Editing a nanobody against the archaeal ribosomal protein eL18

The binder covers a patch of eL18 where a helix ends and runs through a loop into a strand, with a second loop alongside. Both loops carry acidic side chains, and basic ones lie at the edges of the patch.

Target sequence: MGVNEKDKREKLALEMKKAAVENDSRFWGDIAKRIRKSKDNLAEVNIGKISRFAATDDTVVVPGVVLGSGRIEEPVKVAALYFSKSARSKIEEAGGKAMTLEELMKENSKGTKVKIIG

Starting nanobody sequence: QVQLVESGGGLVQPGGSLRLSCVASGFTFDVEVMNWFRQAPGKEREFVAGVRYDTGALYYADSVKGRFTVSRDDAKNTVYLQMNSLKPEDTGVYYCKRRDVYGEDGLWGQGTQVTVSS

Predicted complex (target, then binder):
Amino acid sequence: MGVNEKDKREKLALEMKKAAVENDSRFWGDIAKRIRKSKDNLAEVNIGKISRFAATDDTVVVPGVVLGSGRIEEPVKVAALYFSKSARSKIEEAGGKAMTLEELMKENSKGTKVKIIG
Amino acid sequence: QVQLVESGGGLVQPGGSLRLSCVASGFTFDVEVMNWFRQAPGKEREFVAGVRYDTGALYYADSVKGRFTVSRDDAKNTVYLQMNSLKPEDTGVYYCKRRDVYGEDGLWGQGTQVTVSS
């Protein structure tokens, strides 16, 4: 069973909304809504912007794509739909972690103490 | 306004110790994180250690774990970096960086030189 990118994003958003209700999480409900947007309207955030707003050991959610322009110098955990190769590399080289939205939701089902960028 | 002044750097032999201080003046009470970074000649600046003020949690780069310790004295608005078992690889300019809650970007001190040489 194959799906295109839009179908995959909608399926993920529906799964996230279901989990958000089950976990009583307005945060994940809001993220689910935001990732259902058309591809042209998804967040596109460079790591330089993440670095401006995130502090050491923050958890950051980008409802969209993380791109590799700029610098990030401290460990930050970042979750997004997609990371460019350079964005993932730079985050990991700084001691942080690049992860999927699904992975973060499993670790932090309420979405507490997270920052949204995008 | 907030100003950061580092001190305590100097020349030491391998195996020696130094204690760096980062004093904040003109401060607010809403600091989020204080970090130490270092930069050797010809290299990129790298994260060394830090402290989150909301939790008191301490963070260390792998290269300094077990040798360096961060501490703070809130009455003096000071963060310390105790550096033990120093190696030539620890040579560089050490900077402190402060990020306030709700702040954008961080504030840097001017740095203090640490030289580890026989």

Every structure and binding outcome here is a computed prediction, with no affinity measurement behind it. Residues are numbered sequentially along each chain, not by an antibody scheme. Edits are always to the binder, and each variant is made from and compared with the working design, the best so far.

For the Glu32→Tyr/Tyr102→Asp variant, predicted binding strength shrinks sharply. In the starting design, Glu32 of CDR1 lies against target Ala55 and pairs with target Lys115, uncomfortably near target Asp58. Tyr102 of CDR3 has no steady contact. The variant cannot be placed reliably on the target, so the cause is unclear.

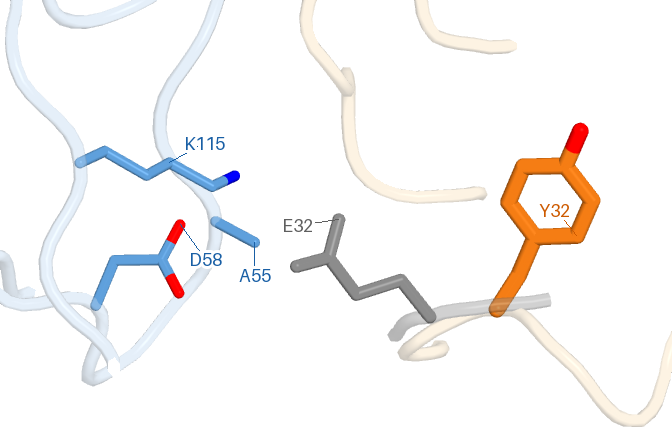
Glu32→Tyr overlaid on the earlier pose near target Ala55, Asp58 and Lys115, with the old side chain gray, the new one orange and target residues blue. Here and below, any dashes link polar atoms that lie close in one sampled model; the text counts only contacts that most of the models share.

Glu32→Lys/Arg52→Lys/Glu104→Tyr is likely a setback. The edits disturb salt bridges across the site: Glu32 to target Lys115, the binder's CDR2 Arg52 to target Asp58, and CDR3 Glu104 to the target's own Arg52. No dependable pose emerges to show what replaces them.

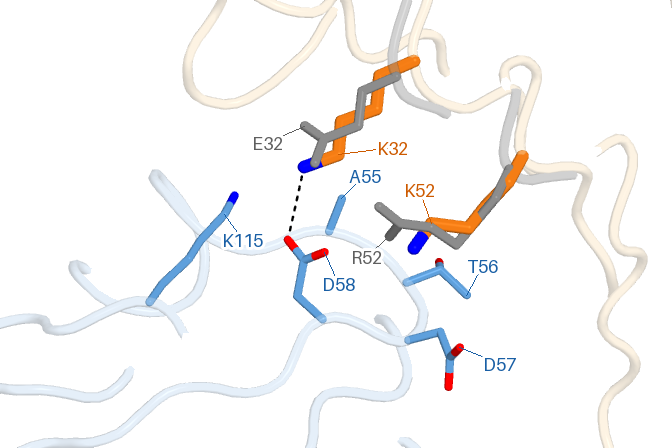
Glu32→Lys and Arg52→Lys with target Ala55 through Asp58 and Lys115.

With Asn35→Leu/Tyr59→Trp/Arg99→Asp, predicted binding worsens greatly. Asn35 of CDR1 ordinarily hydrogen-bonds to target Thr56 and Glu74, Tyr59 of CDR2 to target Asp57, and Arg99 of CDR3 to the backbone of target Ser51, Arg52 and Ala54. The new pose is uncertain, but leucine cannot hydrogen-bond through its side chain, and aspartate probably suits exposed backbone carbonyls poorly.

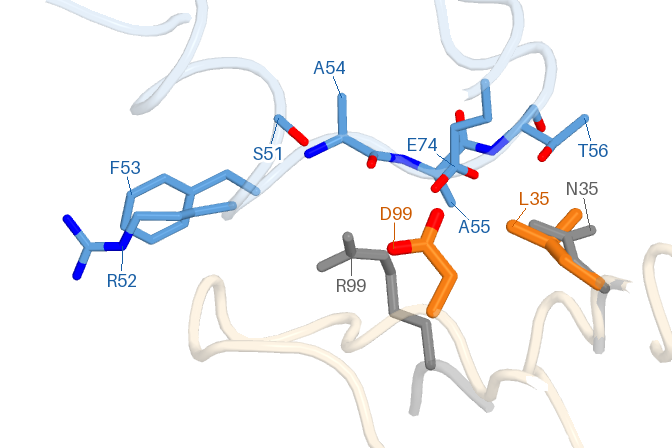
Arg99→Asp and Asn35→Leu overlaid on the earlier pose, with target Ser51 through Thr56 and Glu74.

The complex bearing Arg99→Gln/Asp105→Glu is likely much looser, and its arrangement is unresolved. In the working design, Asp105 of CDR3 rests against target Arg52 and shares a backbone hydrogen bond with it. Both edits thus touch the hold on the helix end, where glutamine lacks arginine's reach and charge.

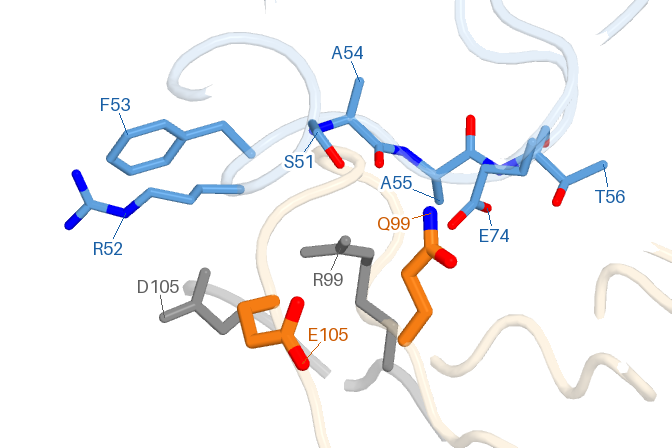
Arg99→Gln and Asp105→Glu overlaid on the earlier pose, with target Ser51 through Thr56 and Glu74.

For Phe29→Gly/Glu32→Tyr/Gly56→Asp, predicted binding strength grows substantially. Tyr32 gives up the salt bridge to target Lys115 but keeps touching Ala55, and it now rests on and hydrogen-bonds to Asp58, plausibly turning a repulsion into an attraction. Binder Arg52 gains contact with target Asp57, and Arg99 pairs with target Glu74.

Positions 29 and 56 make no steady contact before or after, though they could influence loop shape. Since Tyr32 also appeared in the first variant, its companions evidently matter. All three edits enter the working design.

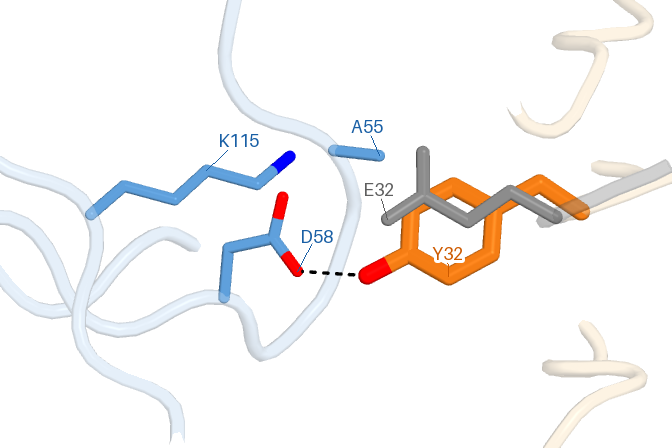
Glu32→Tyr with target Ala55, Asp58 and Lys115.

Arg52→Tyr/Arg99→Lys is likely a major setback, with no trustworthy pose. Both binder arginines combine backbone hydrogen bonds with a salt bridge, to target Asp58 and Glu74 respectively. Tyrosine drops the charge, while lysine keeps it but lacks the broad guanidinium group that probably lets one residue serve several partners.

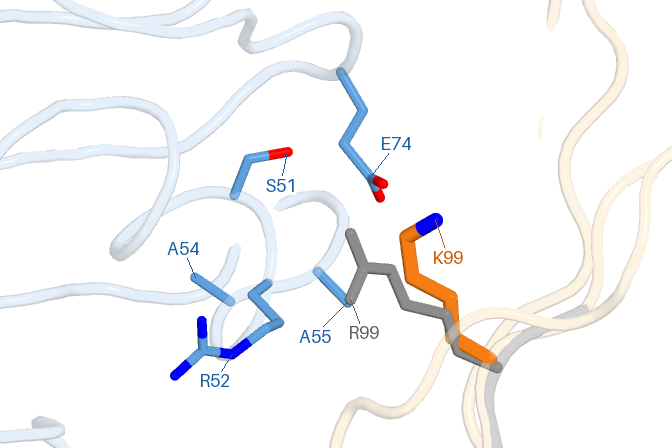
Arg99→Lys overlaid on the earlier pose, with target Ser51, Arg52, Ala54, Ala55 and Glu74.

Under Val31→Thr/Val33→Thr/Glu104→Tyr, modelled binding worsens. In CDR1, position 31 stays clear of the target, and Thr33 only grazes target Ala55 and Thr56, where valine sat against Ala55. Tyr104 still touches target Phe53 but trades the salt bridge to target Arg52 for a hydrogen bond. Framework contacts form at target Arg71 and Glu74, yet Tyr32 loses its hold, suggesting that the binder shifts.

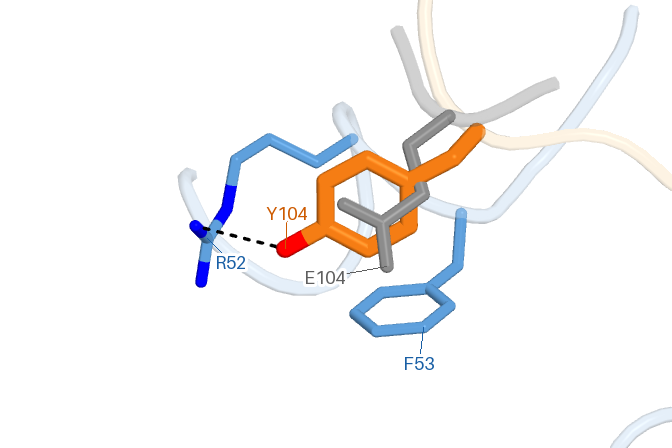
Glu104→Tyr with target Arg52 and Phe53.

The complex with Val33→His/Tyr59→Leu/Arg99→Gln is likely far looser. Histidine may crowd target Ala55, leucine cannot make tyrosine's hydrogen bond to target Asp57, and glutamine cannot form a salt bridge with target Glu74. Without a credible pose, these remain conjectures.

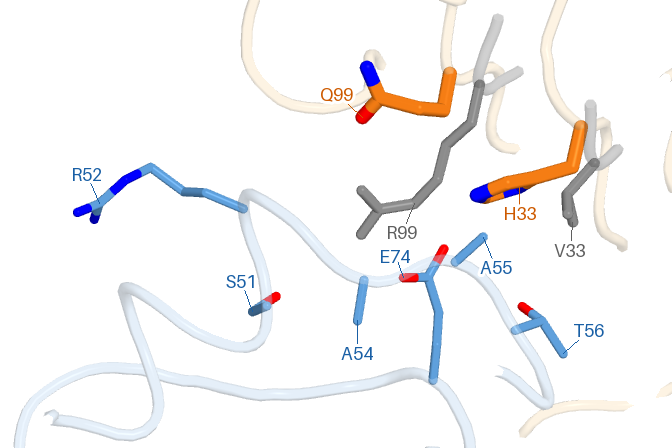
Arg99→Gln and Val33→His with target Ser51, Arg52, Ala54, Ala55, Thr56 and Glu74.

For Lys97→Ile/Glu104→Phe, expected binding strength falls steeply. Lys97 of CDR3 had paired with target Glu74, and Glu104 with target Arg52, but neither hydrophobic replacement makes steady contact. Arg99 and Asp105 also lose their hydrogen bonds to the backbone of target Arg52, and Val33 leaves target Ala55. The charges may have helped seat the whole loop.

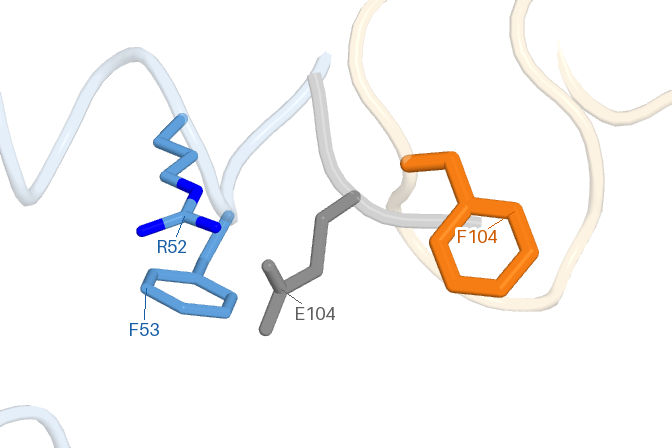
Glu104→Phe with target Arg52 and Phe53.

Val33→Ile/Asp105→Ser is likely a large step backward, leaving the pose in doubt. Isoleucine adds bulk where valine meets target Ala55, and serine removes a negative charge beside target Arg52. Either could unsettle the fit, but they are not tested separately.

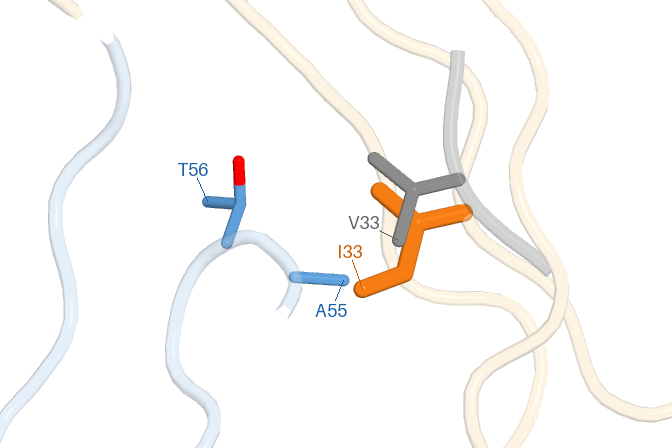
Val33→Ile with target Ala55 and Thr56.

With Tyr59→Gly/Arg99→Phe, predicted binding deteriorates badly, and no clear pose is found. Glycine removes the ring that covered target Thr56 and Asp57. Phenylalanine offers neither hydrogen-bond donors for the helix end nor a charge for target Glu74, so bulk alone seems insufficient there.

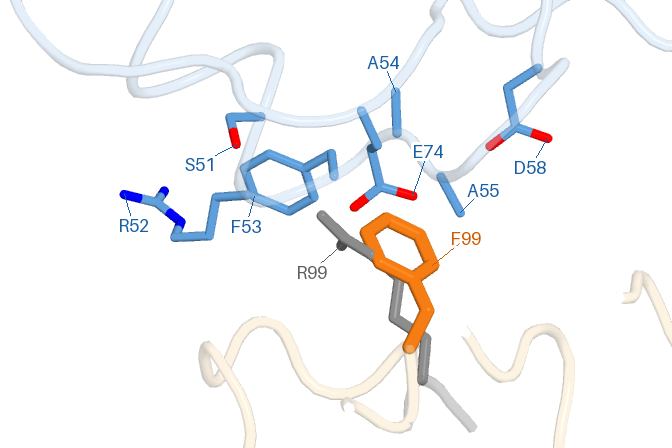
Arg99→Phe overlaid on the earlier pose, with target Ser51 through Ala55, Asp58 and Glu74.

The complex carrying Arg52→Tyr/Asp105→His is likely much weaker. Binder position 52 can no longer form a salt bridge with target Asp58, and a ring replaces the small acid beside target Arg52. The model settles on no arrangement, so neither change can be singled out.

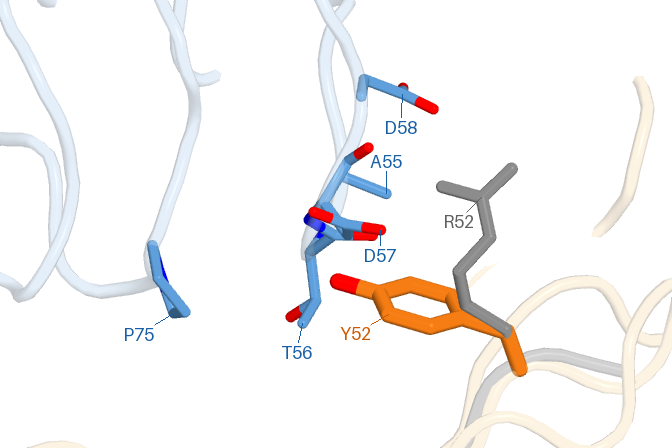
Arg52→Tyr overlaid on the earlier pose, with target Ala55 through Asp58 and Pro75.

For Tyr32→Lys/Arg52→Lys/Ala57→Lys, computed binding strength drops considerably. Lys32 pairs with target Asp58 but leaves Ala55 and approaches the like-charged Lys115. Binder Lys52 keeps the Asp58 salt bridge but loses the hydrogen bond to the target's Thr56 backbone, and Lys57 of CDR2 merely brushes target Asp57. The Glu104 salt bridge and framework Phe47's contact with target Glu74 also go. Adding positive charge near an acidic loop is apparently not enough.

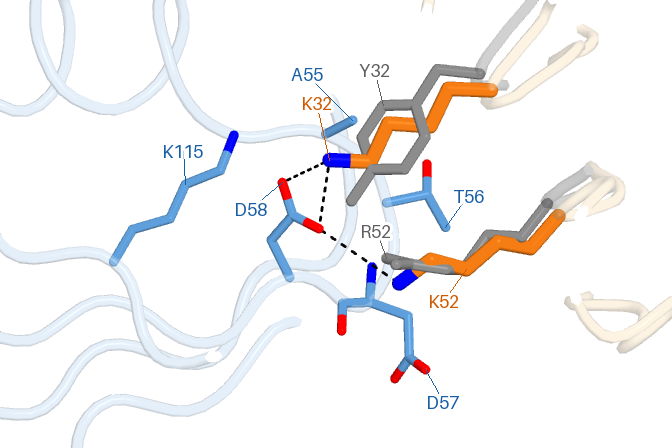
Arg52→Lys and Tyr32→Lys with target Ala55 through Asp58 and Lys115.

Tyr32→Ser/Tyr59→Phe is likely a loss. Serine makes no steady contact, presumably being too short to reach target Ala55 and Asp58. Phe59 still covers target Thr56 and Asp57 but lacks the hydroxyl that bonded to Asp57. Binder Arg52 also loses its bond to that residue's backbone, and Glu104 its salt bridge.

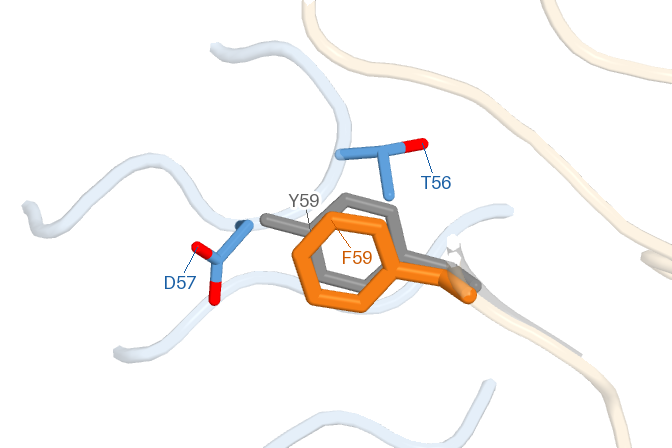
Tyr59→Phe with target Thr56 and Asp57.

With Asn35→Ser/Arg99→Lys, modelled binding suffers heavily, and the pose becomes unreliable. Both edits look conservative, but serine may be too short to link target Thr56 and Glu74, and lysine may not span the helix-end backbone as arginine does.

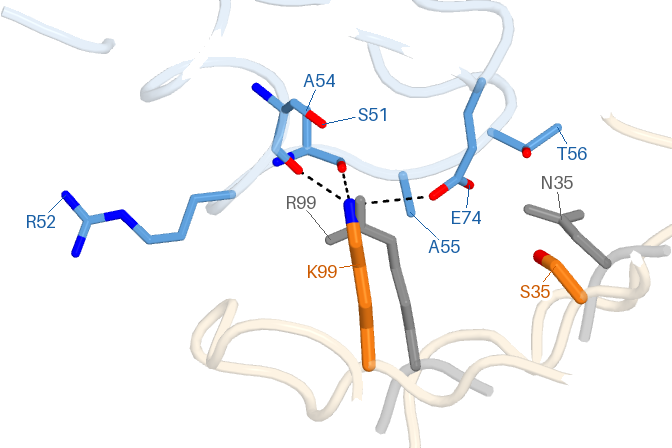
Arg99→Lys and Asn35→Ser with target Ser51, Arg52, Ala54, Ala55, Thr56 and Glu74.

The complex bearing Tyr59→Arg/Tyr102→Gly is likely tighter. Arg59 still lies over target Thr56 and Asp57, now forming a salt bridge with Asp57, and it extends to target Pro75 and the backbone of Gly95. Binder Arg52 gives up its bond to the Asp57 backbone, and position 102 remains out of steady contact. Arginine's reach and charge plausibly explain the gain, though glycine may contribute. Both edits join the working design.

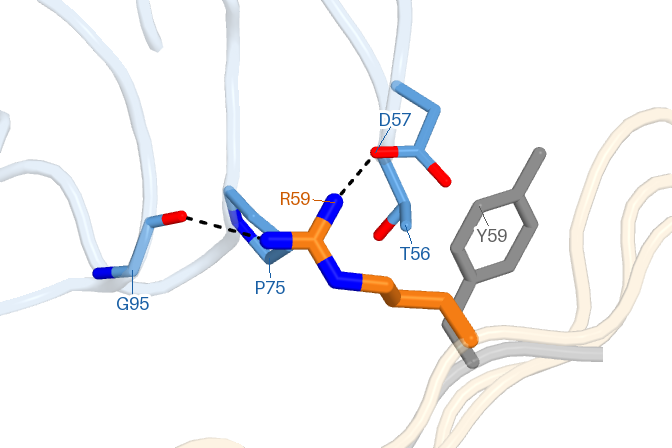
Tyr59→Arg with target Thr56, Asp57, Pro75 and Gly95.

For Tyr32→Arg/Arg59→Tyr/Glu104→Tyr, predicted binding strength declines. Arg32 repeats lysine's compromise, pairing with target Asp58 while sitting near Lys115. Tyr59 returns to a hydrogen bond with target Asp57 and no longer reaches Pro75 or Gly95. Tyr104 touches target Phe53 as glutamate did. Asp105 gains a salt bridge to target Arg52, apparently too little to compensate, and Phe47 loses target Glu74.

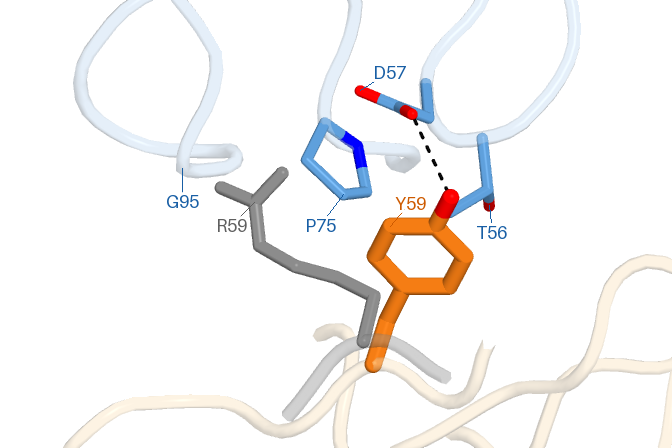
Arg59→Tyr with target Thr56, Asp57, Pro75 and Gly95.

Tyr32→Lys/Arg99→Asn/Asp105→Pro is likely a severe setback, with no convincing pose. Lysine removes the ring from target Ala55 and Asp58, and asparagine is probably too short for Arg99's role. Proline lacks a backbone NH and constrains the chain, which could disrupt the backbone pairing with target Arg52.

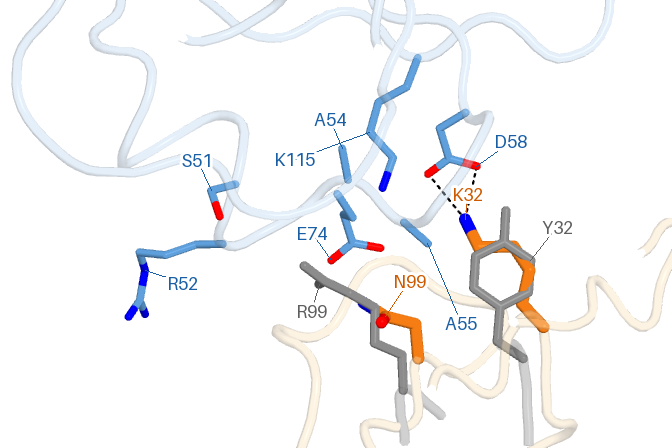
Arg99→Asn and Tyr32→Lys with target Ser51, Arg52, Ala54, Ala55, Asp58, Glu74 and Lys115.

The best design overall carries Phe29→Gly/Glu32→Tyr/Gly56→Asp/Tyr59→Arg/Tyr102→Gly. It is predicted to bind far better than the start, with a confidently modelled interface.

Final nanobody sequence: QVQLVESGGGLVQPGGSLRLSCVASGFTGDVYVMNWFRQAPGKEREFVAGVRYDTDALRYADSVKGRFTVSRDDAKNTVYLQMNSLKPEDTGVYYCKRRDVGGEDGLWGQGTQVTVSS

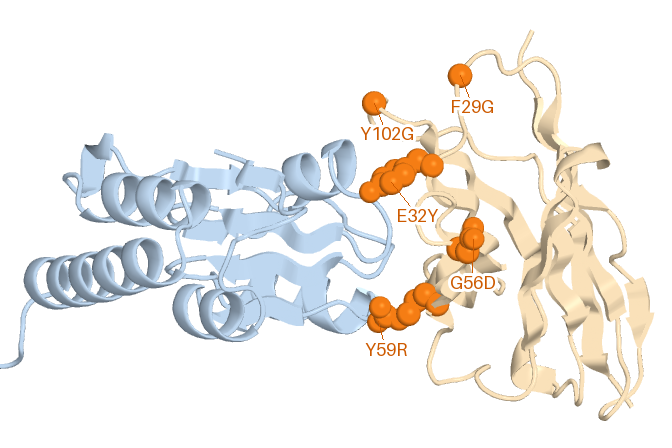
The whole final complex, with the target pale blue, the binder pale orange and side chains that differ from the start as orange spheres.

Against this target, the predictions favor long basic side chains that also hydrogen-bond to backbone: binder Arg99 at the helix end and target Glu74, Arg52 at target Thr56 and Asp58, and Arg59 at target Asp57 and Gly95. Between target Asp58 and Lys115, they favor a neutral tyrosine at binder position 32, with compact Val33 against target Ala55. They also favor keeping Asn35 and Lys97 facing target Glu74, and Glu104 and Asp105 beside target Phe53 and Arg52. Framework Phe37, Arg45, Phe47 and Trp108 contact the target's Glu73 to Pro75 stretch, but go untested.

The changes to avoid, on these predictions, are replacing Arg52 or Arg99 even with lysine, altering Asp105, putting a charge at position 32, and swapping polar contacts for hydrophobic bulk. Because every variant combines edits, each preference is an inference from the pattern across them.